Interviewer: How does a small helical binder cover a surface where oily and aromatic patches lie among charged side chains? That is the problem posed by this predicted transcriptional regulator from Levilactobacillus.

Target: MDDEQKKLFKKLPTDSLVLGIGDVAAATGVSQSQLRYWERKGYIQSQAVNDGGNRKFTYKTLIQVQQIKFFLDDGYTLVGAVKQAKRRRDYFDKLRDFFTSRFEHLELADDAVEIDLGVFDPQPDQRLVADQVGDHWQFRLVPLE

Starting binder: MSEEERRRLERLAELGFTMIEFAAEMRIAAAIRSGDPSPERIAEIFRASGNMEYELQRRVREIEEER

Co-folded model of the target and the binder:
């Protein structure tokens, strides 16, 4: 997979998704009044007000709202919940980026499991492959086709 | 539970939350590719994702309390 193809995998249809405040409230269980308060405090952001005064929120913000509520329900203060929501988002972003850039293919055969992790930078004519041997995974290098 | 076991459980839990979030994103992406999804459909997917996160946290706590 070349660099252009990897960039295309990082663009998802959700990047353009926007929802009104009522839809965010319904999706997350956070009241509209709480959402307005969190926005006023700078914990979440909306896009510019359009005709009719309706605020729009991105998919990223929808996740942010859900995670803040999750940590509030888990007993955090609001400021603590906002911090924890950001930490979890950062964790997710790094793992998502790793998988979308390195995971090429998983092959399942009757007696073999192989994961292709792409070009091995120190020896760029090789692919890095993970094989399952018994209960353990091991790496090997495989020539490019 | 040993400190090693607790750290392993934390790593697995973080991976689990990540997988739940990614699956939800993929479901919404698929809905968008099929046409403009209704706000009700988006909300349904997102509530399901949230419920799975609550369940995962509950299971993690149950494991931590088994000693």
């Amino acid at each position: 997979m070349d660099d252009e193809q990897k960039k295309l995998f990082k663009k998802l249809p959700t990047d353009s998704l926007v929802l009104g405040i009522g839809d965010v409230a319904a999706a997350t269980g956070v009241s509209q009044s709480q959402l307005r308060y969190w926005e006023r405090k700078g914990y979440i952001q909306s896009q510019a007000v359009n005709d009719g005064g309706n605020r729009k929120f991105t998919y990223k913000t929808l996740i942010q709202v859900q995670q803040i509520k999750f940590f509030l329900d888990d007993g955090y203060t609001l400021v603590g919940a906002v911090k924890q929501a950001k930490r979890r988002r950062d964790y997710f972003d790094k793992l998502r980026d790793f998988f979308t850039s390195r995971f090429e293919h998983l092959e399942l055969a009757d007696d073999a499991v192989e994961i292709d992790l792409g070009v091995f930078d120190p020896q760029p004519d090789q692919r890095l492959v993970a094989d399952q041997v018994g209960d353990h995974w091991q790496f090997r290098l495989v020539p490019l086709e | 539970m040993s400190e090693e076991e607790r750290r392993r459980l934390e790593r697995l839990a973080e991976l689990g939350f990540t997988m739940i979030e990614f699956a939800a994103e993929m479901r919404i992406a698929a809905a968008i590719r099929s046409g403009d999804p209704s706000p009700e459909r988006i909300a349904e997917i997102f509530r399901a994702s949230g419920n799975m996160e609550y369940e995962l946290q509950r299971r993690v706590r149950e494991i931590e309390e088994e000693r």

Designer: The binder's first helix runs from target Tyr91 and Phe92 toward Pro13, and its second returns from Leu19 to Phe70 and Asp74. All structures and binding effects here come from evaluating modelled interfaces, not from measurement. Each candidate is compared with the parent, the best design so far. Mutated residues are the binder's, and the partners they touch are the target's.

Interviewer: Take isoleucine 32 to arginine with alanine 43 to valine. Ile32, on the first helix, rests against Pro13 and Thr14; Ala43, on the second, meets Ala27.

Designer: The pair is computed to be unfavorable. Arg32 hydrogen-bonds to Ser16 and the Pro13 backbone, and Val43 adds Asp23 and Ala26. Lost packing and a lost hydrogen bond from binder Glu25 to Thr14 may outweigh those additions.

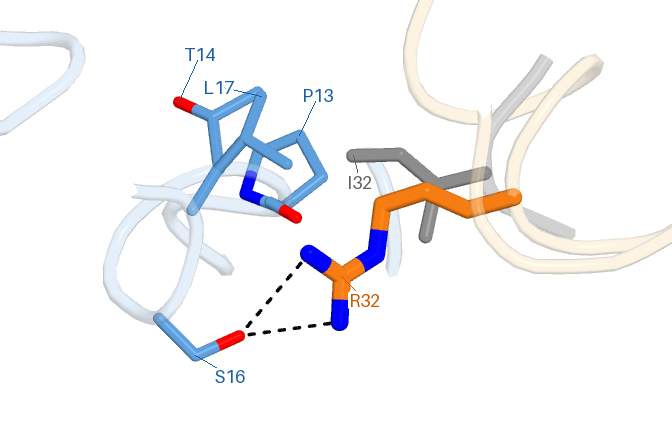
Isoleucine 32 to arginine, old side chain gray and new orange, with target Pro13, Thr14 and Ser16 in blue. Only one of the repeated predictions is pictured each time, with dashes for its possible hydrogen bonds; the discussion ignores those that don't recur across predictions.

Interviewer: What about phenylalanine 22 to tryptophan with alanine 43 to isoleucine? The first helix's Phe22 lies against Phe92 and Arg96.

Designer: A predicted gain, and this becomes the parent. Trp22 extends to Phe99 and Thr100, while Ile43 covers Asp23, Ala26 and Ala27. Both probably bury more surface, but their contributions cannot be separated.

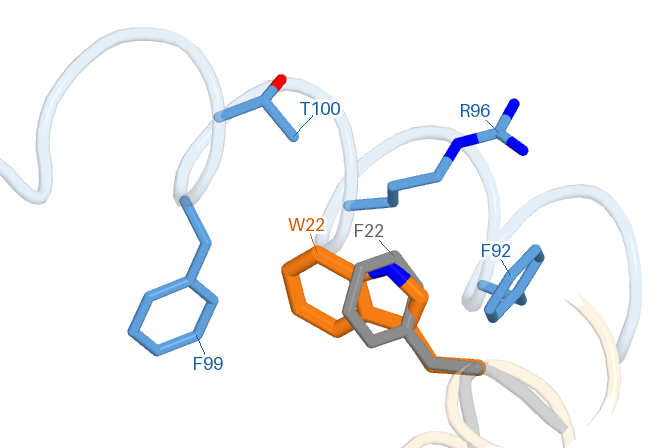
Phenylalanine 22 to tryptophan, beside target Phe92, Arg96, Phe99 and Thr100.

Interviewer: Glutamate 14 to aspartate? Early in the first helix, Glu14 pairs with Arg87 and touches Tyr91.

Designer: The prediction hardly moves, so the parent stays. The shorter acid keeps both interactions.

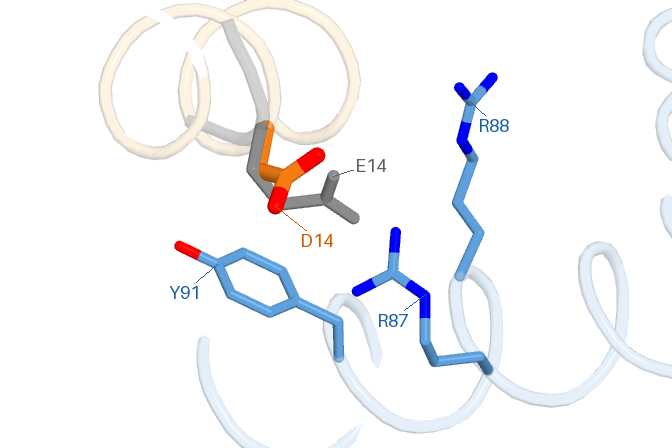
Glutamate 14 to aspartate, near target Arg87 and Tyr91.

Interviewer: And isoleucine 32 to leucine, against Pro13 and Thr14?

Designer: It is computed to be neutral and is not kept. Leucine, similarly sized and nonpolar, touches the same partners.

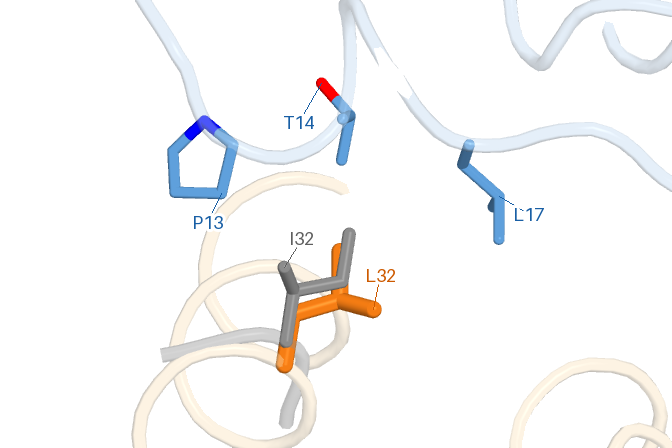
Isoleucine 32 to leucine, beside target Pro13 and Thr14.

Interviewer: On the second helix, tyrosine 54 to arginine with glutamine 57 to methionine? Both original residues touch Phe70, and they hydrogen-bond to Asp73 and Asp74, respectively.

Designer: No clear change is predicted, and the parent stands. Met57 still contacts Phe70, Arg54 only grazes it, and the hydrogen bonds disappear, suggesting they contribute little.

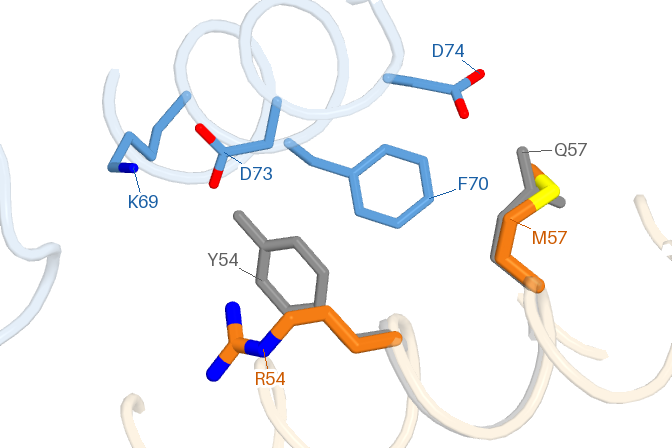
Tyrosine 54 to arginine and glutamine 57 to methionine, near target Phe70, Asp73 and Asp74.

Interviewer: What of glutamine 57 to glutamate, at that same contact with Phe70 and Asp74?

Designer: That is expected to hurt. Glu57 keeps Phe70 but puts negative charge beside Asp74. Since the methionine candidate tolerates losing the hydrogen bond, repulsion is the likelier cause.

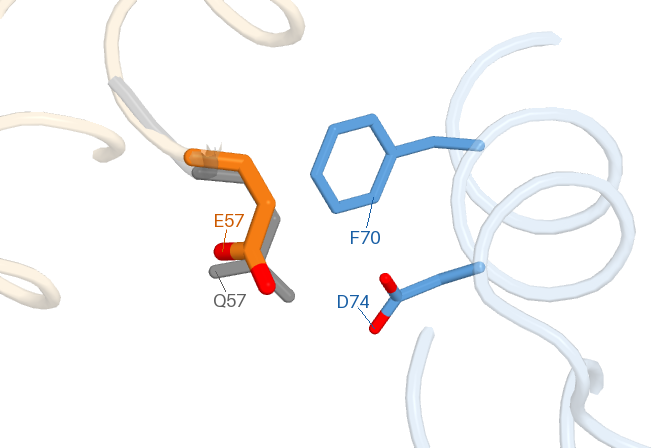
Glutamine 57 to glutamate, beside target Phe70 and Asp74.

Interviewer: Glutamate 25 to glutamine with isoleucine 42 to methionine? The first helix's Glu25 touches Tyr59 and Phe92 and forms a salt bridge with Arg96; the second's Ile42 meets Leu17.

Designer: A large predicted loss. Gln25 lies against Leu12, Tyr59 and Phe92 without the salt bridge, Met42 keeps Leu17, and binder Trp22 trades Thr100 for Phe9. Removing the charge is a plausible cause, though methionine may share the blame.

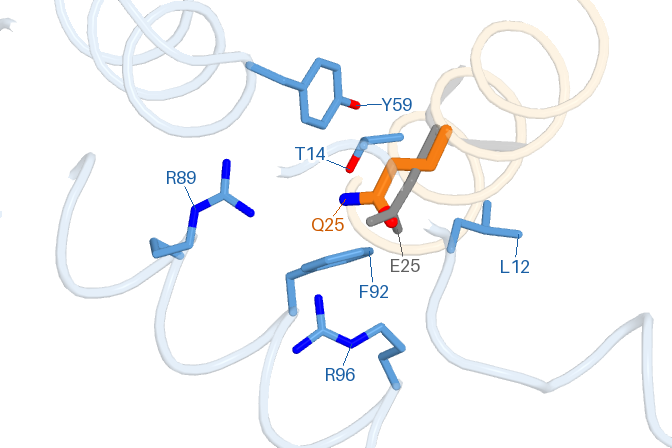
Glutamate 25 to glutamine, among target Leu12, Tyr59, Phe92 and Arg96.

Interviewer: Alanine 24 to glutamine? This first-helix residue only brushes Tyr59.

Designer: The calculation favors it, and it is carried forward. Gln24 hydrogen-bonds to Tyr59 and Gln66, apparently reaching polar partners across a gap that alanine leaves open.

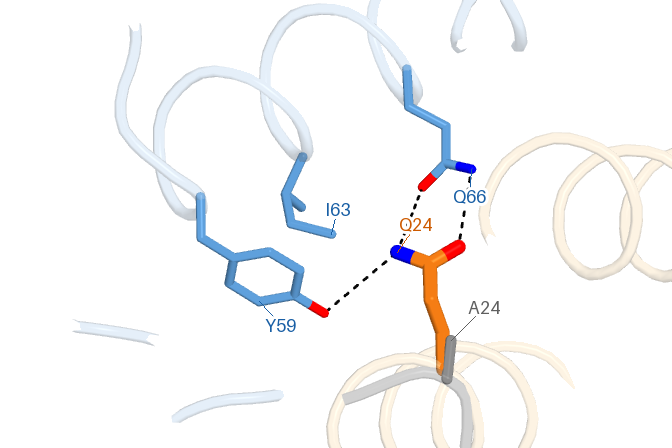
Alanine 24 to glutamine, near target Tyr59 and Gln66.

Interviewer: Consider glutamate 25 to leucine with phenylalanine 46 to glutamine. Glu25 now contacts Leu12 and pairs with Arg96. On the second helix, Phe46 nestles among Ala27, Tyr59, Leu62, Ile63 and Gln66, with a backbone hydrogen bond to Gln66.

Designer: This candidate is strongly disfavored by the calculation. No reliable bound arrangement emerges, so its contacts are unknown. Losing a charge pair while making a nonpolar contact polar may be too disruptive.

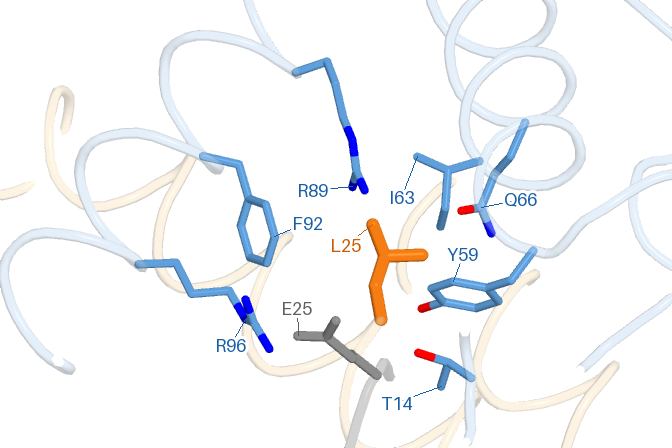
Glutamate 25 to leucine, overlaid on the parent's pose near target Arg89, Phe92 and Arg96.

Interviewer: Phenylalanine 17 to tyrosine with tyrosine 54 to lysine? The first helix's Phe17 leans on Phe70 and Arg88, and Tyr54 on Phe70 and Asp73.

Designer: The computed result is about level, and neither is kept. Tyr17 preserves the ring's contacts, while Lys54 scarcely reaches its partners.

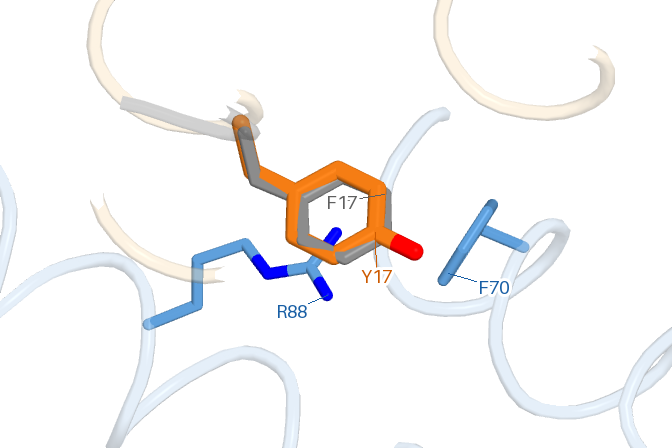
Phenylalanine 17 to tyrosine, beside target Phe70 and Arg88.

Interviewer: Alanine 29 to glycine with phenylalanine 46 to methionine? Ala29 touches Pro13 from the first helix, and Phe46 occupies the patch around Leu62.

Designer: Essentially a predicted tie, leaving the parent in place. Gly29 makes little contact. Met46 loses Tyr59 and Ile63 but retains Ala27, Leu62, Gln66 and the backbone hydrogen bond, so the ring seems dispensable.

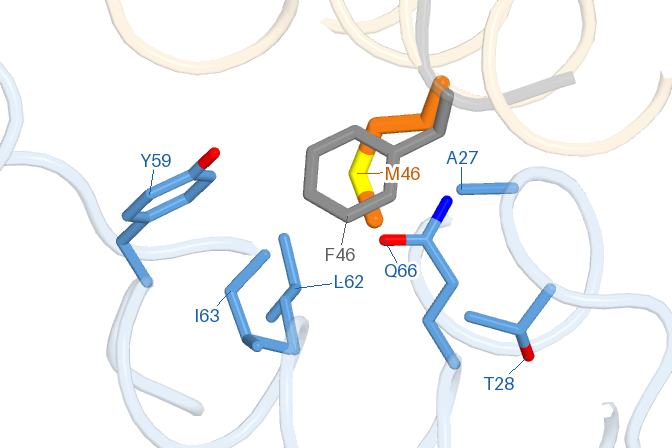
Phenylalanine 46 to methionine, among target Ala27, Leu62 and Gln66.

Interviewer: Arginine 33 to leucine with isoleucine 42 to leucine? Arg33, late in the first helix, touches Pro13; Ile42 now meets Leu17 and Leu19.

Designer: Together they are expected to hurt. Leu33 keeps Pro13, but Leu42 retains only Leu19. The altered branching may fit less well, although neither mutation is isolated.

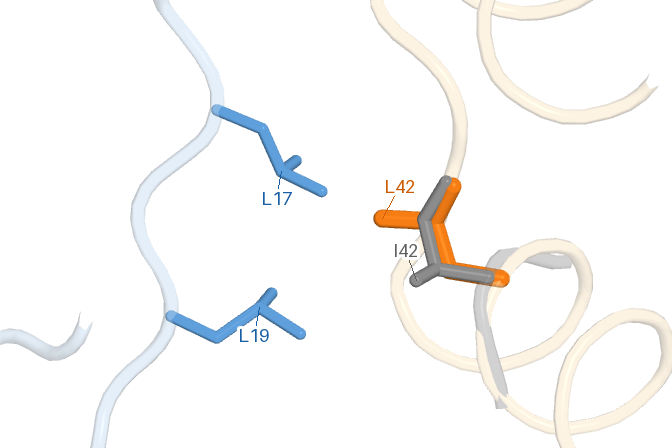
Isoleucine 42 to leucine, beside target Leu17 and Leu19.

Interviewer: Glutamate 21 to aspartate with glutamate 53 to serine? In this parent, the first helix's Glu21 touches Ile63 and Phe92 and pairs with Arg89. The second's Glu53 touches Phe70 and hydrogen-bonds to Gln67.

Designer: The combination is computed to be favorable and becomes the parent. Asp21 keeps Phe92, takes over the Gln67 hydrogen bond and pairs with Arg88. Ser53 keeps Phe70 and hydrogen-bonds to Arg88. The shorter side chains may form a better polar network, even though binder Gln24 loses its bond to Tyr59.

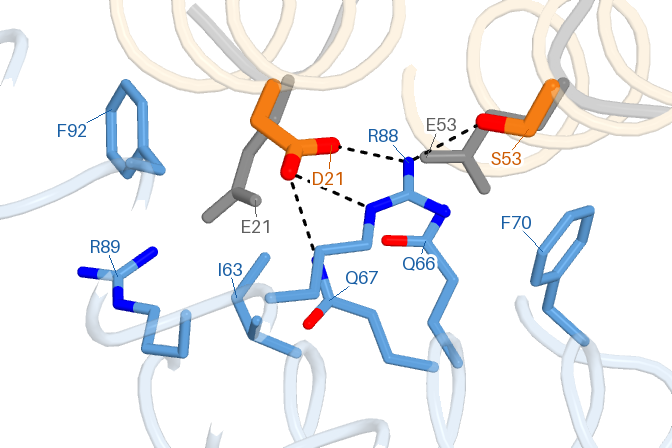
Glutamate 21 to aspartate and glutamate 53 to serine, around target Gln67, Arg88 and Arg89.

Interviewer: Phenylalanine 46 to threonine, in the patch spanning Ala27, Tyr59, Leu62, Ile63 and Gln66?

Designer: Little difference is predicted, so phenylalanine stays. Thr46 keeps Ala27, Leu62 and the backbone hydrogen bond, and binder Gln24 regains Tyr59, perhaps offsetting the reduced packing.

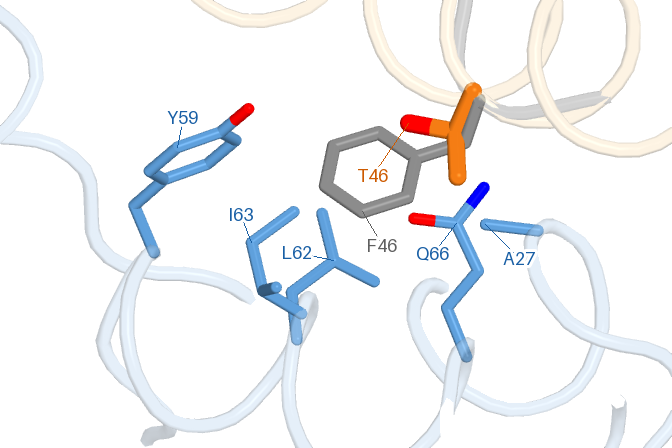
Phenylalanine 46 to threonine, among target Ala27, Tyr59, Leu62 and Gln66.

Interviewer: Proline 39 to alanine with arginine 47 to methionine? Early in the second helix, Pro39 sits against Leu19 and Asp23; further along, Arg47 hydrogen-bonds to the Ala26 backbone.

Designer: The predicted loss is large, with no dependable placement of the binder. Proline may organize the start of the helix and arginine may hold it against the target, but neither idea is tested separately.

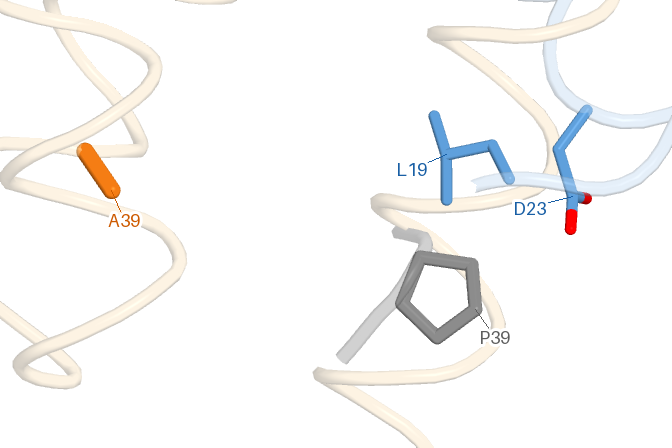
Proline 39 to alanine, overlaid on the parent's pose beside target Leu19 and Asp23.

Interviewer: Glutamate 14 to glycine with proline 39 to isoleucine? Glu14 now touches just Tyr91, and Pro39 still meets Leu19 and Asp23.

Designer: The calculation disfavors this pair. Gly14 nearly loses Tyr91, Ile39 keeps only Asp23, and other contacts shift. Reduced packing or glycine's flexibility within a helix could be responsible.

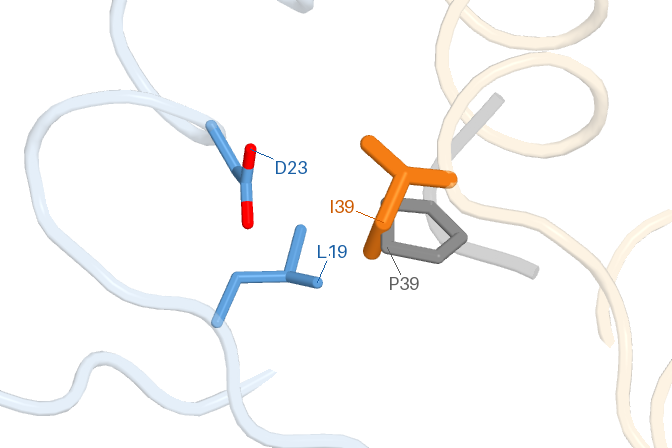
Proline 39 to isoleucine, near target Leu19 and Asp23.

Interviewer: And tyrosine 54 to lysine alone, replacing the side chain that touches Phe70 and hydrogen-bonds to Asp73?

Designer: It is computed to be neutral, and the parent remains. Lys54 only skims both partners, again suggesting those contacts matter little.

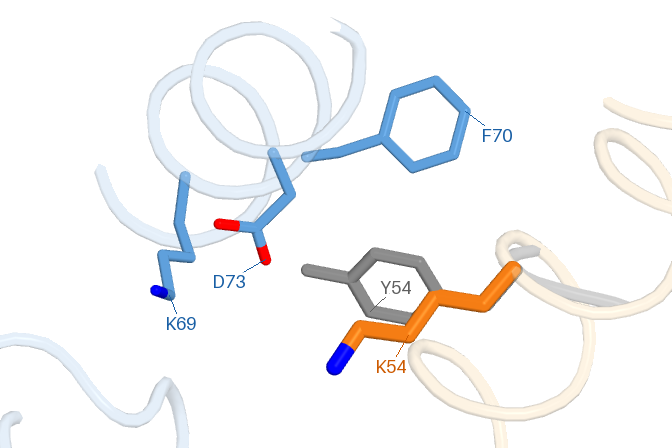
Tyrosine 54 to lysine, near target Lys69, Phe70 and Asp73.

Interviewer: Which design comes out best overall?

Designer: The one carrying Asp21, Trp22, Gln24, Ile43 and Ser53. It shows a large predicted gain over the start, with a confidently modelled interface.

Final binder: MSEEERRRLERLAELGFTMIDWAQEMRIAAAIRSGDPSPERIIEIFRASGNMSYELQRRVREIEEER

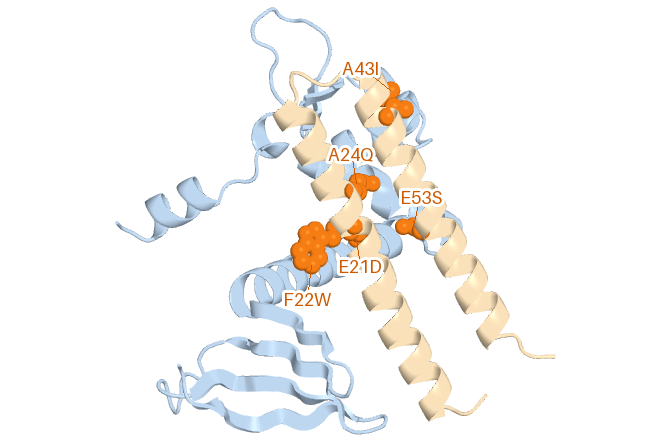
The final complex, target pale blue and binder pale orange, with side chains that differ from the start as orange spheres.

Interviewer: So what does this target want from a binder?

Designer: On the first helix, the predictions favor a large aromatic at 22 reaching target Phe99, glutamine at 24 bonding to Gln66, and an acid at 25 facing Arg96. They favor aspartate at 21 with serine at 53 around target Arg88. On the second helix, they favor proline at 39 and isoleucines at 42 and 43 against the target's Leu17 to Ala27 stretch, with arginine retained at 47. Apart from position 24, these preferences rest on paired mutations.

Binder position 54 is tolerant, and 46 accepts methionine or threonine. The predictions argue against an acid at 57 beside target Asp74, and against the combinations that remove the binder's charge at 25 or its proline at 39.